User: The target is a DUF1508 domain-containing protein from Dyella: MITIDAWADGPNSFGLWRGHWRLLRDGLIIKGRFGVTGDRFLTQGEAVDAAIRCGISDRRNVPVGDMKYGC

The starting nanobody is: QVQLQESGGGLVQPGGSLRLSCAASGFTFRDYAMSWVRQAPGEGREWVSTISPDGSTTYYADSVEGRFTIARDNVKNTLYLLMDSLKSDDTAVYYCARVNTREGVFVITYWGQGTQVTVSS

Computed backbone of the complex, before any changes:
Amino acid sequence: MITIDAWADGPNSFGLWRGHWRLLRDGLIIKGRFGVTGDRFLTQGEAVDAAIRCGISDRRNVPVGDMKYGC
Amino acid sequence: QVQLQESGGGLVQPGGSLRLSCAASGFTFRDYAMSWVRQAPGEGREWVSTISPDGSTTYYADSVEGRFTIARDNVKNTLYLLMDSLKSDDTAVYYCARVNTREGVFVITYWGQGTQVTVSS
Repeated sequence: MITIDAWADGPNSFGLWRGHWRLLRDGLIIKGRFGVTGDRFLTQGEAVDAAIRCGISDRRNVPVGDMKYGC
Repeated sequence: QVQLQESGGGLVQPGGSLRLSCAASGFTFRDYAMSWVRQAPGEGREWVSTISPDGSTTYYADSVEGRFTIARDNVKNTLYLLMDSLKSDDTAVYYCARVNTREGVFVITYWGQGTQVTVSS
């Protein structure tokens, strides 16, 4: 079973947050299946929401870096 | 800001019991499923248990089923893990985590600093 960890890091000196995600199989981290957004969110919640979307996209094996508004 | 603070860990002998607590703030606690996860040194992260938002449905990893009980108090915004019949394999840092479900996938979004449980013979 694939699950996702999604969290936020920040704020930086400009007050911006970024999101992180990683995939797990049966509770174990899958090596190489993770990523980070840019520092562009005004709130922790927005950064987490973006990380969730990126993780869901990664789980589908869609290249996350190809999405204009994602990761 | 979402905050989760675990407590109640300690040193116990095999066969002993502990009650872990997790104080939640910064979000509407009753709207979210909650989980316990654990991590031992040198080991991967392991899911332990999940409870539905209203507390009506509980799920357990096979390794703890029958020994651990997850519960929540939506008035006090607190998650619990009652651990009975503890074994040395249960030694780990225990984290309480908020769960989002997105498109049928469990997403762990926030977790606390953890509380150490040590079962030593």

How does it sit?

Advisor: Its CDR3 pairs backbone to backbone with the target's strand at Ile4 and Ala6, and lays side chains along the helix bearing Val48, Ile52, Ile56 and Arg60. Numbering is sequential along each chain. All structures and binding effects here are computed and would need experimental confirmation.

User: Binder Phe106 makes a backbone hydrogen bond with target Ile4. Is F106I predicted to bind better, worse or the same?

Advisor: Better, making it the running best. Ile106 keeps that bond and adds packing against target Met1 and Thr3; its beta-branched shape may suit the strand. Elsewhere, binder Arg102 gains a salt bridge to target Asp49, while binder Arg45 loses one to Asp5.

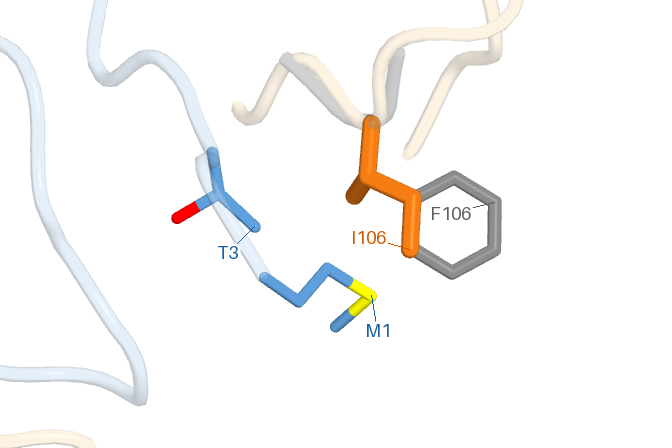
F106I beside target Met1 and Thr3, with the old side chain gray, the new orange and target residues blue. Only one of the repeated predictions is pictured each time, with dashes for its possible hydrogen bonds; the text counts only contacts that most of the models share.

User: Binder Asn100 has no steady contact, and Val105 touches target Ile4 and Arg59. Is N100M with V105Q predicted to bind more strongly?

Advisor: Yes, it appears to, and both join F106I in the running best. Met100 grazes target Ile52, while Gln105 keeps valine's partners. Glutamine may suit charged Arg59 better, but neither replacement is isolated.

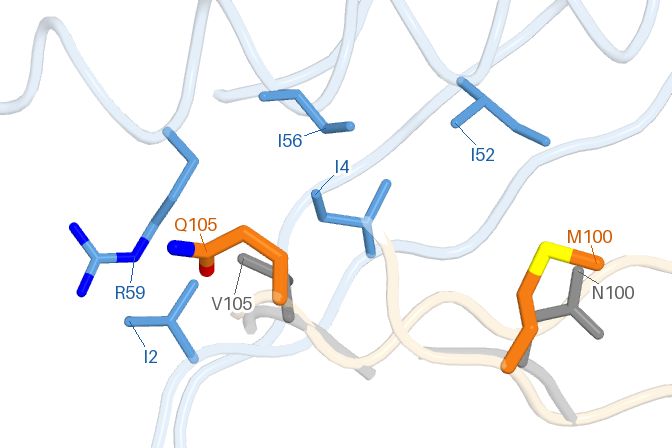
N100M and V105Q near target Ile4, Ile52 and Arg59.

User: Binder Thr109 rests against target Val48 and Ile52. Does T109M lose affinity?

Advisor: Yes, much predicted affinity is lost, so threonine stays. Methionine touches the same residues, but binder Trp111 loses its hydrogen bond to target Gln44 and contact with Gly45. The longer side chain may displace it.

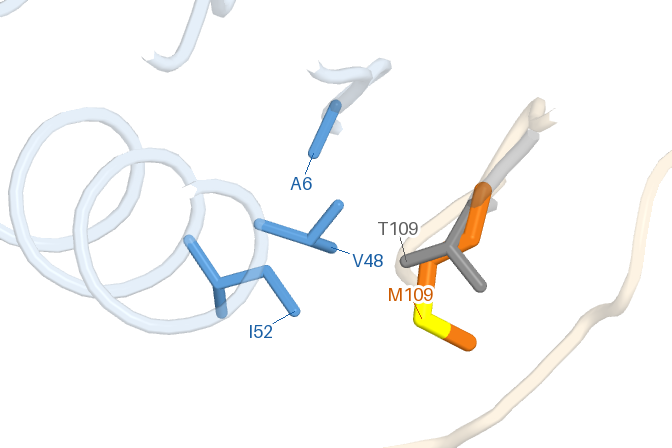
T109M near target Val48 and Ile52.

User: Binder Glu103 touches target Ile56 and forms a salt bridge with Arg60; binder Val107 meets Ile4 and Ile52. If we make E103D and V107T, do we lose affinity?

Advisor: Yes, predicted affinity falls sharply, and no reliable pose emerges. Aspartate may reach Arg60 poorly, or threonine's hydroxyl may suit the isoleucines badly. Neither is kept.

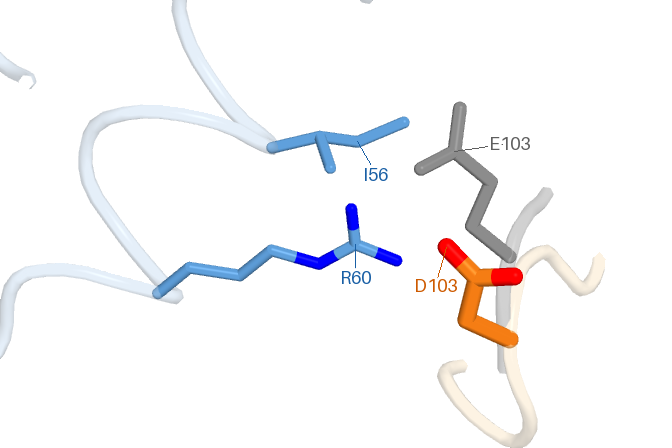
E103D overlaid on the earlier pose, near target Ile56 and Arg60.

User: Binder Ile108 pairs with the backbone of target Ile4 and Ala6. What does I108V do alongside E103L, which replaces Arg60's partner?

Advisor: The pair greatly lowers predicted affinity and is dropped. Placement is uncertain. Leucine cannot form a salt bridge, though this trial cannot apportion blame.

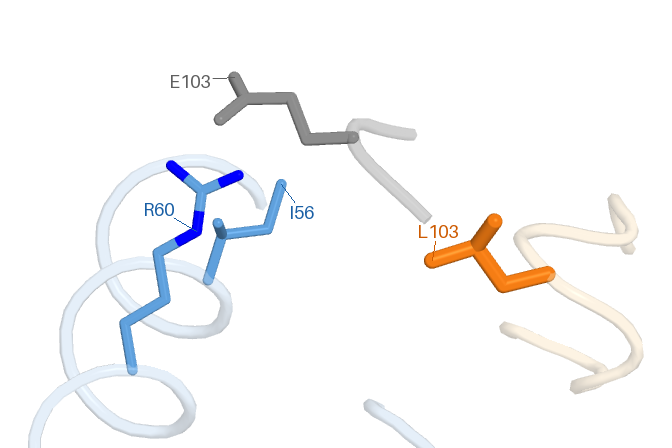
E103L overlaid on the earlier pose, near target Ile56 and Arg60.

User: Binder Arg102 lies against target Ile52 and Ile56, and binder Ile106 against Met1 and Thr3. Is R102E with I106L better, worse or the same as the running best?

Advisor: Far worse in the predictions. Glu102 loses Ile56 and Leu106 loses Met1, so reduced packing at either site, or the charge reversal, may be responsible.

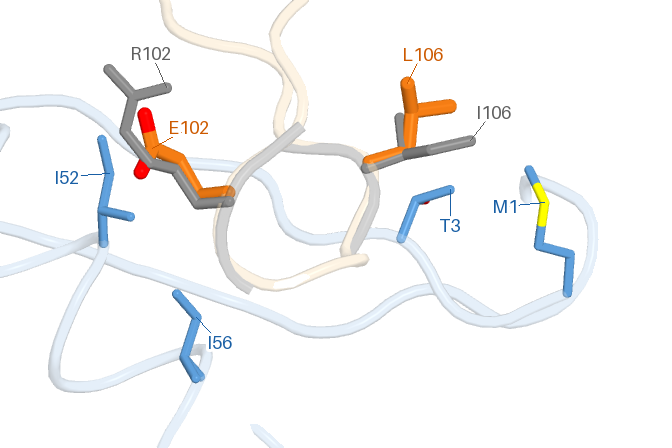
R102E and I106L near target Met1, Thr3, Ile52 and Ile56.

User: Back on the running best, Gln105 touches target Ile4 and Arg59. Is Q105G, with I106Y next door, predicted to bind more strongly?

Advisor: No, it appears to bind far more weakly. Tyr106 retains isoleucine's partners, but Gly105 only brushes Arg59. Lost packing, extra flexibility or tyrosine's bulk may outweigh a new hydrogen bond between binder Arg102 and target Arg59.

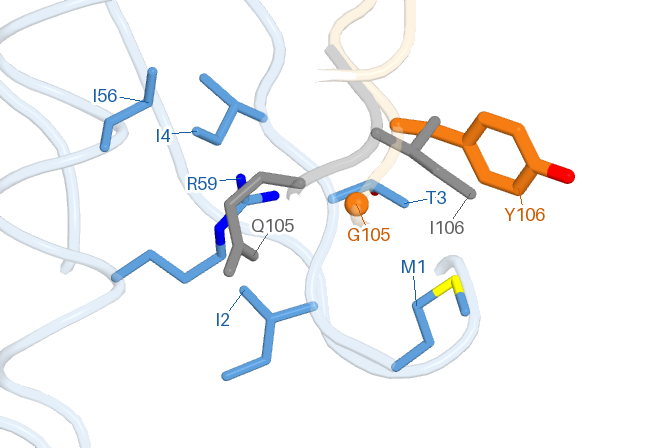
Q105G and I106Y near target Met1, Thr3, Ile4 and Arg59.

User: Binder Ile108 pairs with the target's strand while Thr109 meets its helix. Does I108R with T109P lose affinity?

Advisor: Yes, the predicted loss is large, with no dependable pose. Proline may distort the paired backbone, and arginine may be hard to accommodate.

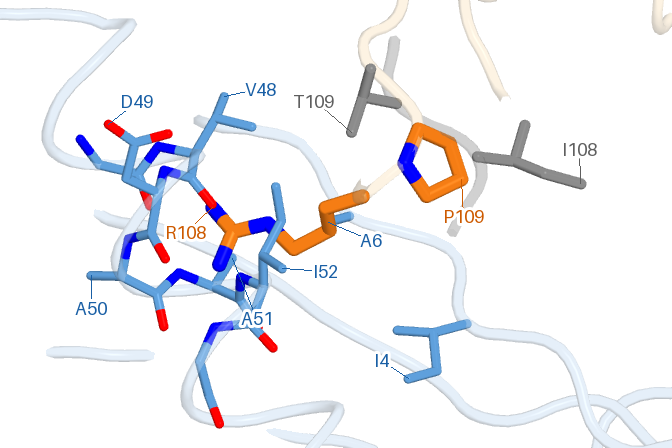
I108R and T109P overlaid on the earlier pose, near target Ile4, Ala6, Val48 and Ile52.

User: Binder Ile106 and Val107 together cover target Met1, Thr3, Ile4 and Ile52. If we make I106R and V107M, do we lose affinity?

Advisor: Yes, computed affinity falls steeply. The pose is unresolved, but removing two beta-branched residues could weaken the strand pairing.

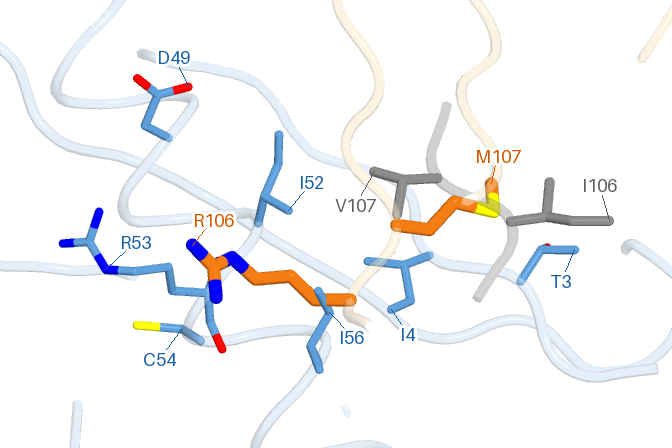
I106R and V107M overlaid on the earlier pose, near target Thr3, Ile4 and Ile52.

User: Binder Tyr110 lies against target Asp5 and Trp7, hydrogen-bonds to Asp5 and pairs with Ala6's backbone. What does Y110K do together with I106N, beside target Met1 and Thr3?

Advisor: They lower predicted affinity greatly, leaving no convincing placement. Losing aromatic or aliphatic packing could each contribute.

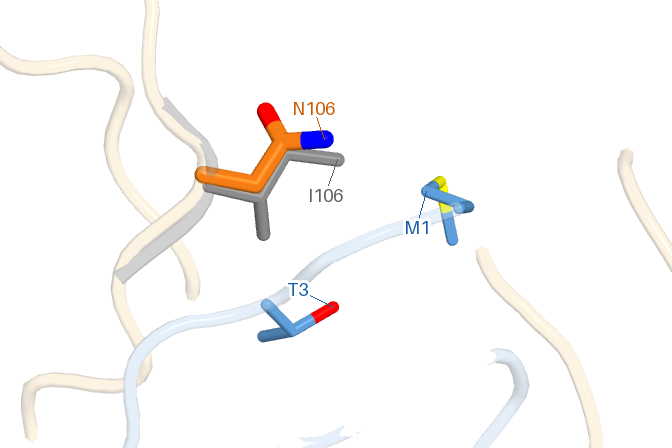
I106N near target Met1 and Thr3.

User: Is I106W alone, at that Met1 and Thr3 contact, better, worse or the same for binding?

Advisor: Far worse, as modelled. Tryptophan keeps both contacts and the backbone bond to target Ile4, so the contacts don't explain the drop.

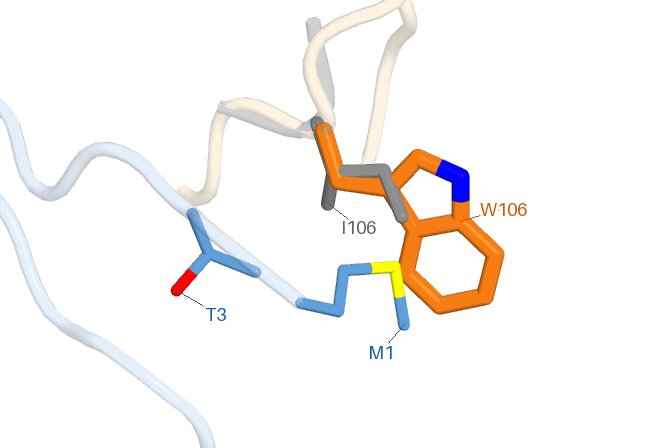
I106W near target Met1 and Thr3.

User: Is Y110V, replacing the ring against target Asp5 and Trp7, predicted to bind more strongly?

Advisor: No, it appears to bind much more weakly. Valine retains only the backbone bond to target Ala6, suggesting that tyrosine's packing and its hydrogen bond to Asp5 matter.

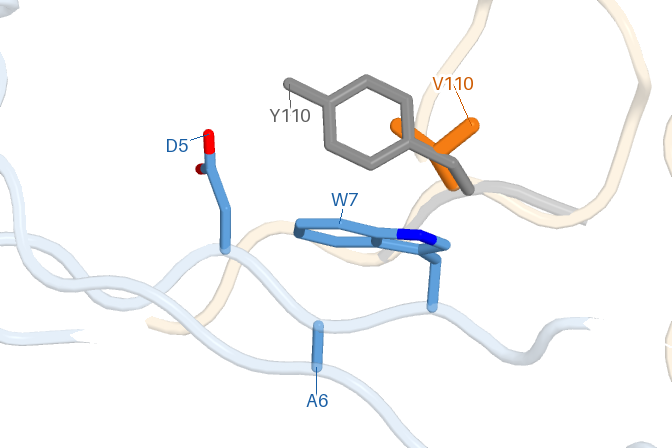
Y110V near target Asp5, Ala6 and Trp7.

User: Binder Ile108 holds target Ile4 and Ala6 through its backbone. Does I108V alone lose affinity?

Advisor: Yes, much predicted affinity is lost, and the pose becomes uncertain. Backbone contacts don't explain such sensitivity to one methyl group. This replacement could by itself account for the earlier result with E103L.

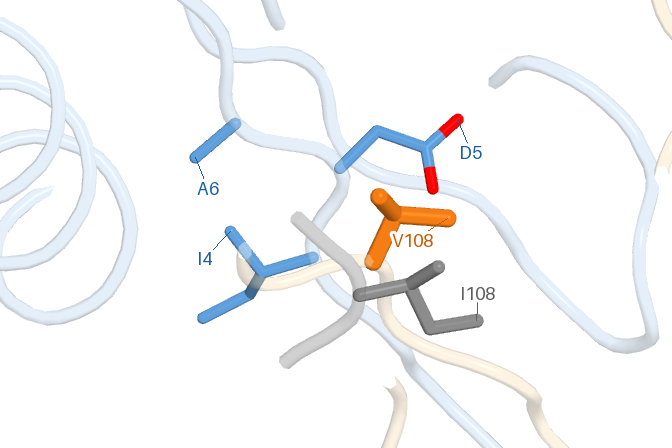
I108V overlaid on the earlier pose, near target Ile4, Asp5 and Ala6.

User: If we make E103W, where glutamate meets target Ile56 and Arg60, do we lose affinity?

Advisor: Yes, modelled affinity falls sharply. Tryptophan touches Ile56 but not Arg60, so hydrophobic bulk seems a poor substitute for the salt bridge.

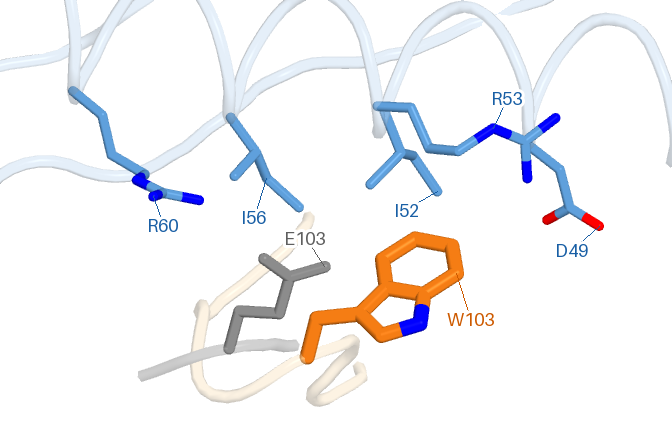
E103W near target Ile56 and Arg60.

User: What does T109K do, where threonine meets target Val48 and Ile52?

Advisor: It greatly lowers predicted affinity. No trustworthy pose results, but a long, charged side chain probably fits this hydrophobic patch poorly.

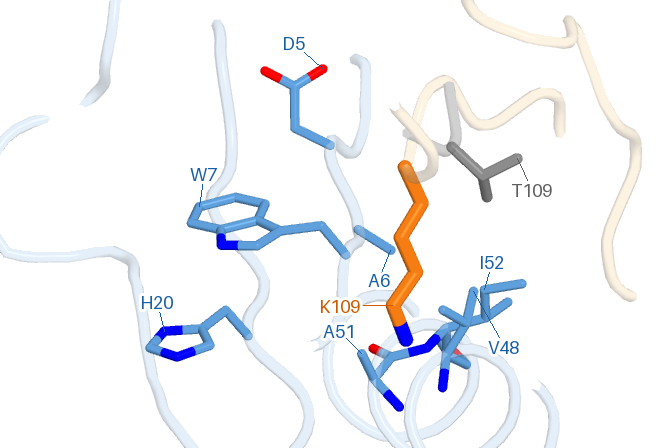
T109K overlaid on the earlier pose, near target Val48 and Ile52.

User: Binder Glu103 pairs with target Arg60, and binder Tyr110 meets Asp5 and Trp7. Is E103Q with Y110V better, worse or the same?

Advisor: Far worse, by prediction. Gln103 keeps its packing but trades the salt bridge for a hydrogen bond, and Val110 holds only target Ala6's backbone. Y110V alone is already very costly, so glutamine's effect is unclear.

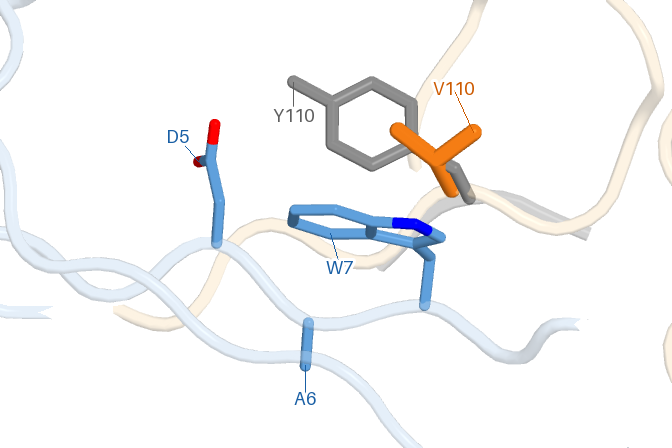
Y110V near target Asp5, Ala6 and Trp7.

User: Is T109G, removing the side chain against target Val48 and Ile52, predicted to bind more strongly?

Advisor: No, it appears to bind more weakly. Glycine merely grazes target Ala6. Binder Tyr110 loses its hydrogen bond to Asp5, while binder Trp111 shifts onto Ile52. Such rearrangement may only partly replace threonine's packing.

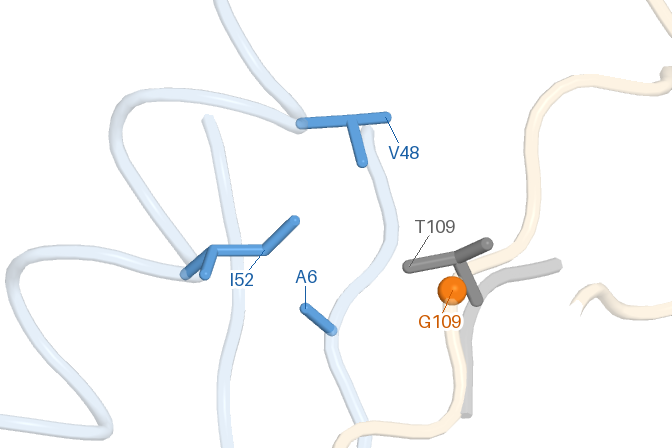
T109G near target Ala6, Val48 and Ile52.

User: Which design is best overall, and what does this target want?

Advisor: The design with N100M, V105Q and F106I, predicted to bind far better than the start: QVQLQESGGGLVQPGGSLRLSCAASGFTFRDYAMSWVRQAPGEGREWVSTISPDGSTTYYADSVEGRFTIARDNVKNTLYLLMDSLKSDDTAVYYCARVMTREGQIVITYWGQGTQVTVSS

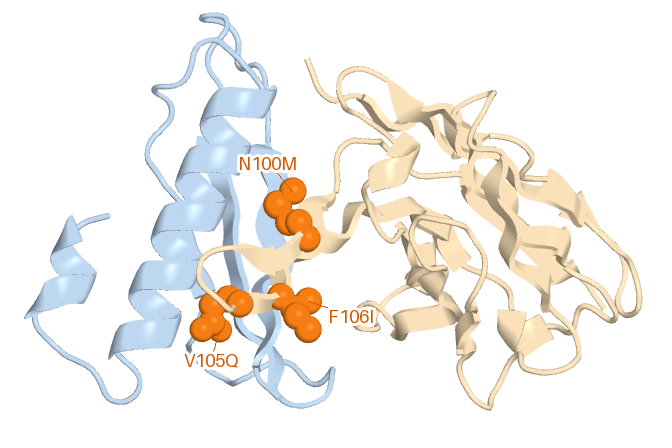
The final complex, with the target pale blue, the binder pale orange and side chains differing from the start as orange spheres.

The predictions favor a CDR3 that pairs with the target's strand through binder positions 106, 108 and 110. They prefer isoleucine to phenylalanine or tryptophan at 106, isoleucine even to valine at 108, and tyrosine at 110 to reach target Asp5 and Trp7.

Along the helix, they favor compact Thr109 against target Val48 and Ile52, and acidic Glu103 opposite target Arg60, with framework Trp111 adding packing. Binder Met100, Arg102, Gln105 and hydrophobic Val107 are supported only by paired replacements.

They disfavor long side chains or glycine at 109, trading the salt bridge at 103 for bulk, and losing the ring at 110.